Editing a minibinder against ferredoxin

Target, ferredoxin: MTSTTTQQQLFQYLEDRFSCAQACTACARACALRASLAASDGTAEEELVRRKGILCAEVCDATCRVLSEQGPADEAGVRVRLEWCRTVCLECAHAFDGQPGAEDGAKACRECAQSCTDLLASLA

Starting binder: DRPERLLRRAERLEEDQVEFSEALAGLEDRDRRASGGDDDRADRRRLIRRRVRRTADPIRRFRESIALVIRIAQSQ

The two are predicted to dock like this:
Amino acid sequence: MTSTTTQQQLFQYLEDRFSCAQACTACARACALRASLAASDGTAEEELVRRKGILCAEVCDATCRVLSEQGPADEAGVRVRLEWCRTVCLECAHAFDGQPGAEDGAKACRECAQSCTDLLASLA
Amino acid sequence: DRPERLLRRAERLEEDQVEFSEALAGLEDRDRRASGGDDDRADRRRLIRRRVRRTADPIRRFRESIALVIRIAQSQ
């Protein structure tokens, strides 16, 4: 039915999706943890960390779910999801930069944004 | 080889999520007991734990998809 080369290509796409979902999962955990530690009476910077971290975690979880689906995927919808996730991750990383205890989260956000970029390129 | 390595990565991610959820539950319990009223921190950890549990289904789907591809390749 399908050739070995075709099966290798399908497996590669599955691996690329998993790698992106893995990065999303790591990012969501790091963002949610950092947001959970933001002081309730903190500065405007701490409030921004909390808001951006919560949003990023929610978007990354939703992205992971979309990537996990096995049925025919709406490629245009997947592209929109990945572009949004990348944007939110980069904005969250920017909010985390220079904030105490947010270095791991900023790194995870940038790695997740890069994984979205890589997966988007593989769709072209 | 590479397919089996990917399967092990997916299995490990599932285990990591469970361990993380369990660790949060322990911290949640500690926050409630130690403070007698540090419920805000405990509640925030509970919300994170619920989030981790909600990602369990997508991660399981990935593991199952990888295993299926391996079985199909082996049947040829």
């Amino acid at each position: 039915m399908t050739s070995t080369t075709t099966q290798q290509q399908l497996f590669q796409y599955l691996e690329d999706r998993f790698s992106c979902a893995q990065a999303c999962t790591a990012c969501a955990r790091a963002c949610a943890l950092r947001a959970s530690l933001a002081a309730s009476d903190g500065t405007a910077e701490e409030e921004l960390v909390r808001r951006k971290g919560i949003l990023c975690a929610e978007v990354c979880d939703a992205t992971c779910r979309v990537l996990s689906e096995q049925g025919p995927a709406d490629e245009a919808g997947v592209r929109v999801r990945l572009e949004w996730c990348r944007t939110v991750c980069l904005e969250c990383a920017h909010a985390f930069d220079g904030q105490p205890g947010a270095e791991d989260g900023a790194k995870a956000c940038r790695e997740c944004a890069q994984s979205c970029t890589d997966l988007l390129a593989s769709l072209a | 080889d590479r397919p089996e390595r990917l399967l092990r990565r997916a299995e490990r991610l599932e285990e990591d999520q469970v361990e993380f959820s369990e660790a949060l539950a322990g911290l949640e319990d500690r926050d409630r007991r130690a403070s007698g009223g540090d419920d805000d921190r405990a509640d925030r950890r509970r919300l994170i734990r619920r989030r981790v549990r909600r990602t369990a289904d997508p991660i399981r789907r990935f593991r199952e998809s990888i295993a299926l591809v391996i079985r199909i390749a082996q049947s040829q």

The binder's two helices lie across a largely helical site. Helix 1 runs along target F11, F18, T25 and R29, while helix 2 reaches from target A32 and S36, past acidic E58 and D61, to L14 and L67. Every structure here, and every gain, loss or tie, is a computational estimate rather than a measurement. Each mutant is made from the current lead, initially the starting binder. Residues belong to the binder unless marked as the target's.

Problem: Is predicted binding worse or better with R2G/D16Q/F20T?

Solution: Neither; it is about the same, and the lead stays. T20 only grazes target R29, where F20 packed, and Q17 loses its hydrogen bond there. New packing between V69 and target F11 may compensate.

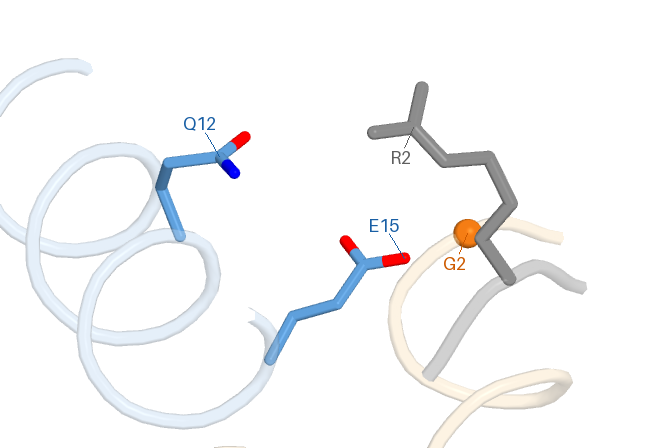
R2G near target Q12 and E15, with the old side chain gray, the new orange and target residues blue. These views use one predicted model apiece and draw its polar contacts as dashes; only those that persist from model to model count as bonds in the text.

Problem: How would A10L/F62Q change modelled engagement with the target?

Solution: It weakens greatly, leaving no reliable pose. A10 sat against target F18, and F62 among target L14, R17, F18, A21, L67 and S68. Polar glutamine probably suits that pocket poorly, though leucine may also crowd position 10.

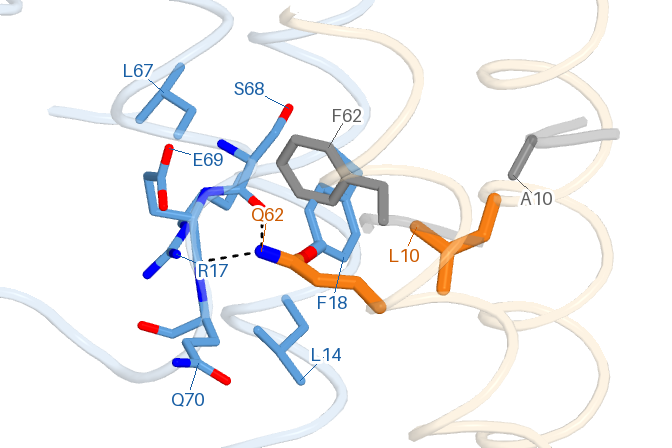
F62Q and A10L near target L14, F18 and L67.

Problem: True or false: A42L/F62L is predicted to bind less tightly than the current lead.

Solution: True, far less, and its placement is uncertain. A42 had no lasting contact, so suspicion falls on position 62, where leucine is hydrophobic but lacks the broad ring.

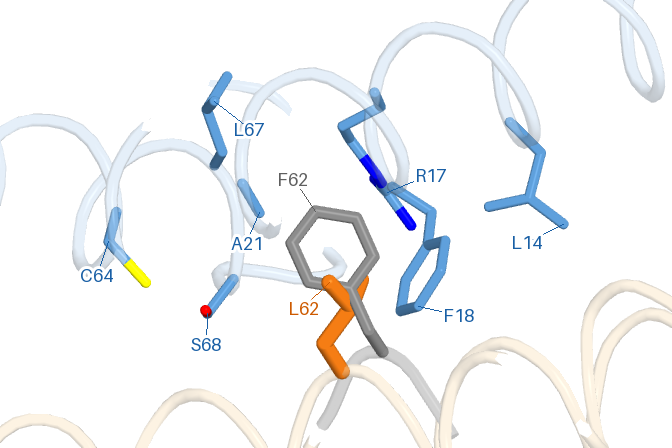
F62L among target F18, A21 and L67.

Problem: Is computed binding worse or better with A10G/F62Y?

Solution: Much worse, with no dependable pose. Glycine removes the methyl against target F18 and can loosen a helix, while tyrosine adds a hydroxyl that the pocket may not accommodate.

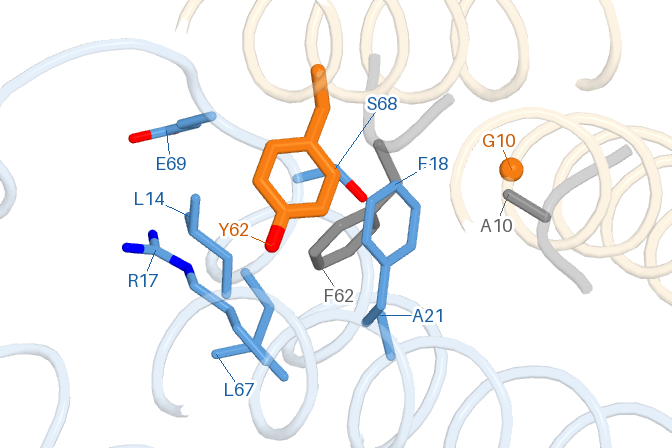
F62Y and A10G near target R17, F18 and S68.

Problem: How would Q17M/F20K/I59V change predicted engagement?

Solution: It weakens sharply, and no clear complex emerges. Methionine cannot replace Q17's hydrogen bond to target R29, and lysine puts a like charge where F20 met that arginine. I59 only brushed target T25.

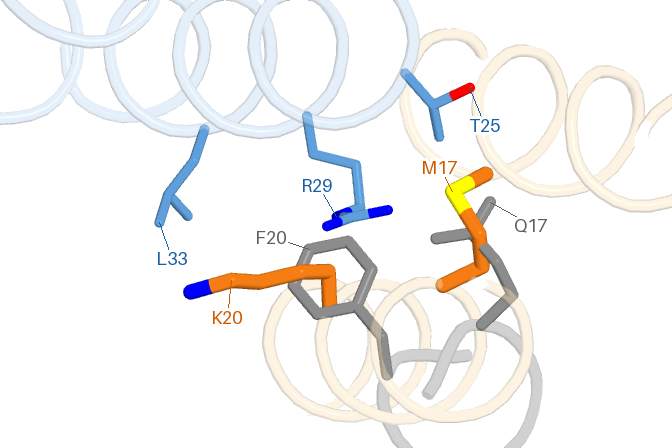
F20K and Q17M beside target T25, R29 and L33.

Problem: True or false: L24V/F62Y/I66L should bind less tightly than the current lead in the model.

Solution: True, by a wide margin, with the pose unresolved. Tyrosine at 62 is again suspect, but I66 rested on target L14 and L24 skimmed target L33, so the blame may be shared.

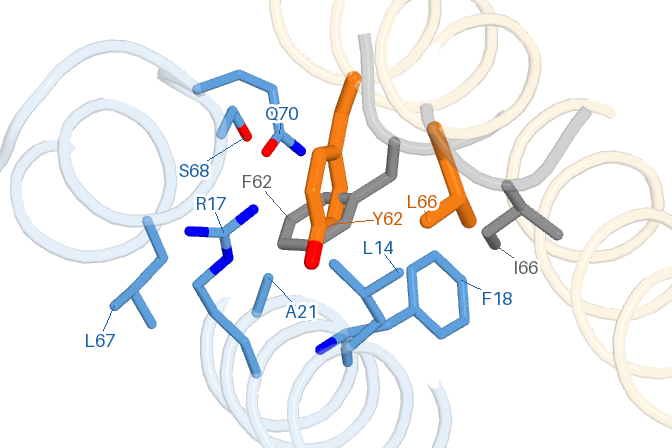
F62Y and I66L near target L14, F18 and L67.

Problem: Is expected binding worse or better with I48N/V69D?

Solution: Far worse, without a trustworthy pose. I48 lay against target A32 and L33, and V69 lightly met target F11 and L14. These greasy surfaces probably offer polar groups little in exchange for shedding water.

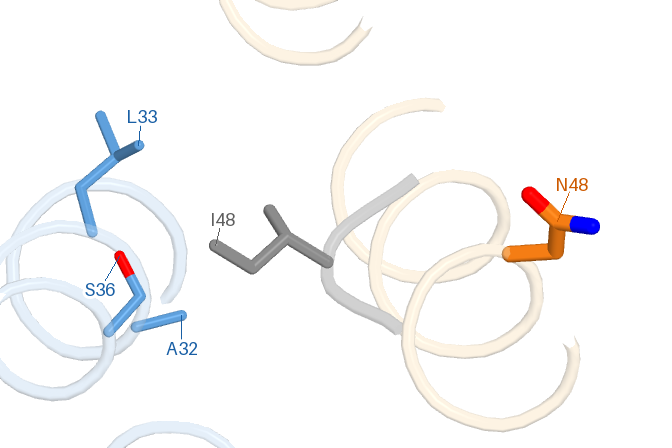
I48N, laid onto the earlier pose, near target A32, L33 and S36.

Problem: How would R44F/P58S change computed engagement?

Solution: It strengthens, and this mutant becomes the lead. R44 hydrogen-bonded to the backbone of target S36; F44 instead covers target A35, S36 and I54. S58 keeps proline's contact with target C64 and may ease strain in helix 2. Either edit could be responsible.

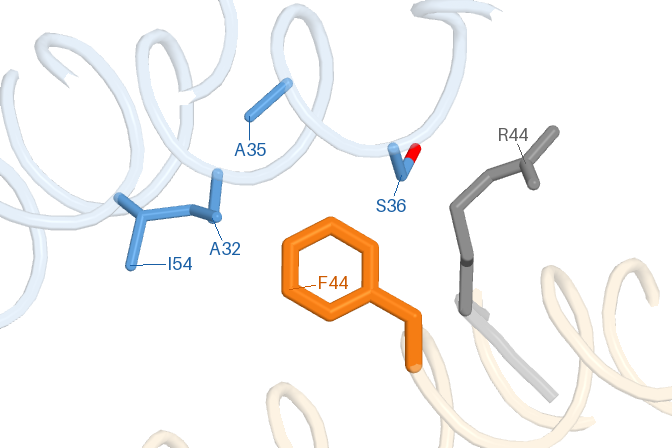
R44F beside target A35, S36 and I54.

Problem: True or false: P3S/I48L/F62L is predicted to bind less tightly than the current lead.

Solution: True. The binder shifts, S3 nearly leaves target F11, and residue 48 moves from target A32 to D61. L62 keeps target F18 and S68 but loses R17, A21 and L67, suggesting an underfilled pocket.

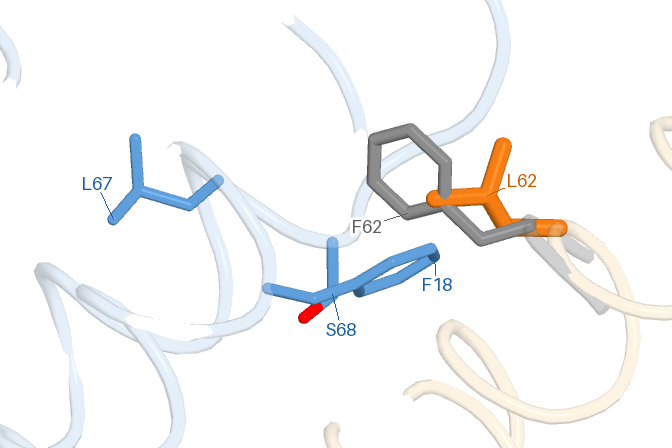
F62L near target F18, L67 and S68, with the old binder laid onto the new pose.

Problem: Is modelled binding worse or better with R41L/S58T/V69M?

Solution: Worse. M69 extends from target L10 to F11 and L14, and T58 still meets target C64. However, residue 41 withdraws from target S36 and Q17 loses its bond to target R29, which may outweigh the added packing.

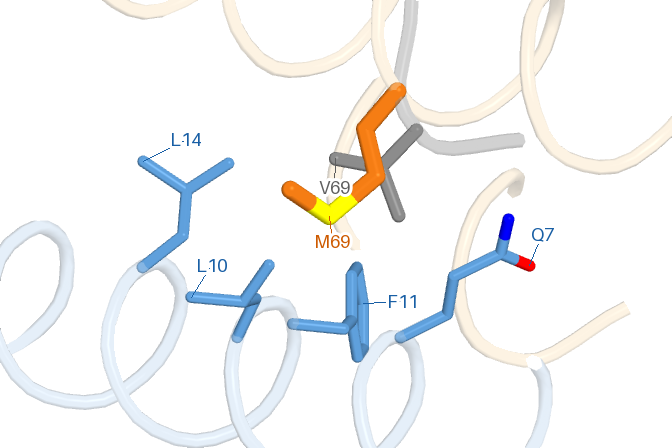
V69M near target L10, F11 and L14.

Problem: How would R2Y/F44Y/R61E change predicted engagement?

Solution: It falls steeply, with no credible pose. In the lead, R2 and R61 form salt bridges with target E15 and E69, respectively. Both positive charges go, glutamate may be repelled, and Y44 adds a hydroxyl near a mostly nonpolar patch.

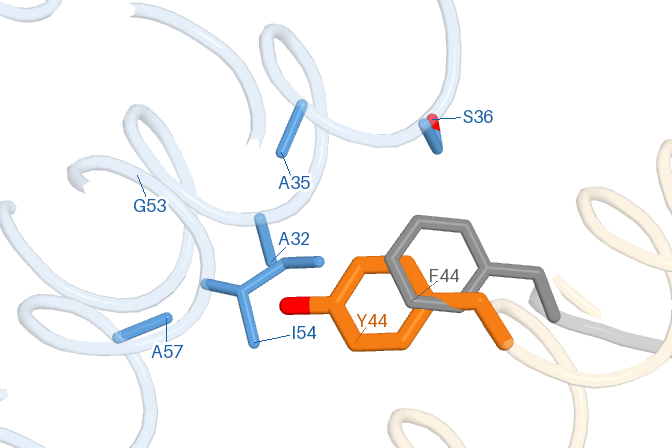
F44Y near target A35, S36 and I54.

Problem: True or false: L13F/F44H/S65N is computed to bind less tightly than the current lead.

Solution: True, far less. H44 loses phenylalanine's hold on target A35, S36 and I54, residue 13 leaves target F18, and residue 65 leaves target L14. The combined loss of packing is a likely cause.

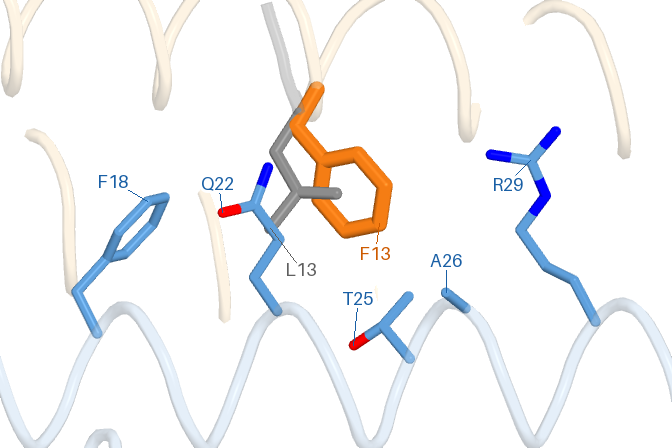
L13F near target F18, Q22 and T25.

Problem: Is predicted binding worse or better with R8E/R51I/I59M?

Solution: Worse. I51 gives up the salt bridge to target E58 and sets hydrocarbon against target E58 and D61, plausibly a poor trade. Residue 8 makes no lasting contact, and M59 touches only lightly.

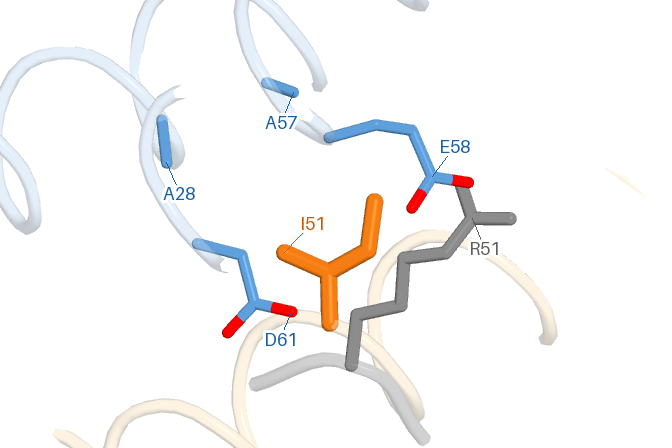
R51I beside target E58 and D61.

Problem: How would F20Q/F62L/A73L change modelled engagement?

Solution: It weakens greatly, and the binder cannot be placed reliably. Losing the rings against target R29 and L33 (F20) and target F18 (F62) probably matters more than replacing A73, which only grazed target Q7.

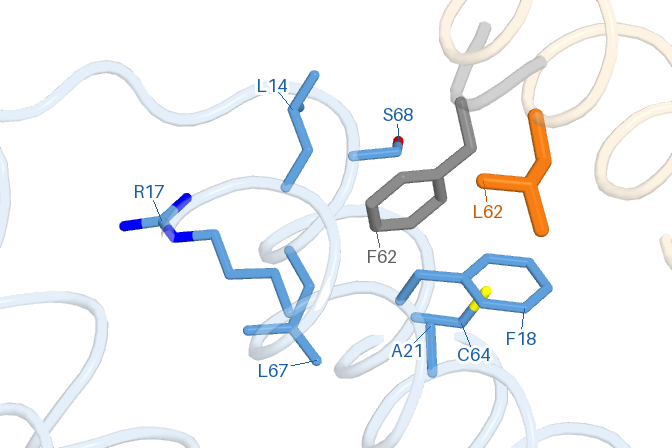
F62L, laid onto the earlier pose, near target F18, A21 and L67.

Problem: True or false: F44R/L47F/R51V is predicted to bind less tightly than the current lead.

Solution: False; it is predicted to bind more tightly and becomes the lead. R44 regains its backbone bond to target S36, while previously idle position 47 meets target A32 and I54, perhaps taking over F44's role. V51 trades the salt bridge for packing against target A28, so that bridge appears dispensable here.

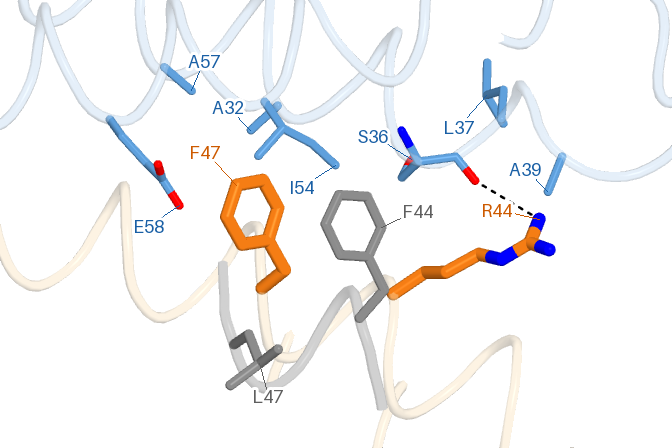
F44R and L47F near target A32, S36 and I54.

Problem: Is computed binding worse or better with L13N/I48F/A73I?

Solution: Better, and these edits carry forward. Where I48 met target A32, L33 and S36, F48 nestles between helices, against target C31, A32, A35, S36, G53, I54 and A57. N13 keeps target F18 and adds a hydrogen bond to target T25. Both may help, while I73 hardly reaches target Q7.

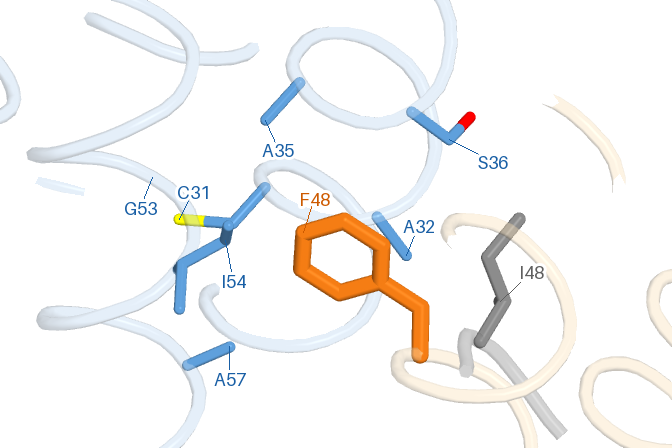
I48F among target C31, A35, G53 and A57.

Problem: How would D40V/F48Y/Q76S change predicted engagement?

Solution: It weakens greatly. Y48 sits outside the pocket, on target R29, A32 and L33, perhaps because its hydroxyl does not fit inside. V40 loses aspartate's hydrogen bonds to target S40, and S76 drops a faint contact with target Q7.

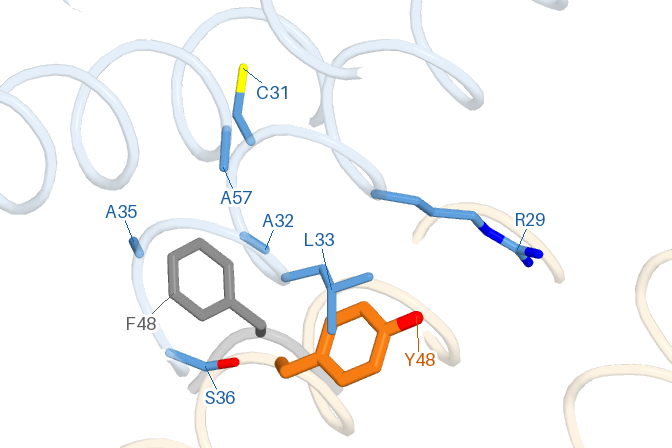
F48Y near target R29, A32 and L33.

The best design carries L13N/L47F/I48F/R51V/P58S/A73I and is predicted to be far better than the start: DRPERLLRRAERNEEDQVEFSEALAGLEDRDRRASGGDDDRADRRRFFRRVVRRTADSIRRFRESIALVIRIIQSQ

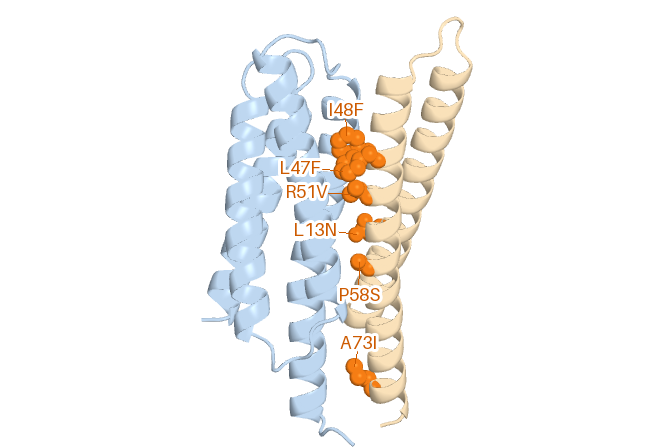
The final complex, with the target pale blue, the binder pale orange and side chains that differ from the start as orange spheres.

The predictions favor phenylalanine at two places on helix 2: position 62, beside target F18, A21 and L67, and position 48, where small residues such as target A35, G53 and A57 seem to leave room for a ring. They also favor F47 against target I54, a compact V51 and serine at 58. On helix 1, L6 and A10 cover target F18, and F20 covers target R29 and L33. Polar side chains fit where they have partners: N13 with target T25, Q17 with target R29, D40 with target S40, and R44 with the backbone of target S36.

The predictions disfavor mutants with leucine, glutamine or tyrosine at 62, asparagine, leucine or tyrosine at 48, or charges facing like charges or greasy patches. Since every mutant combines edits, each single-position preference remains an inference.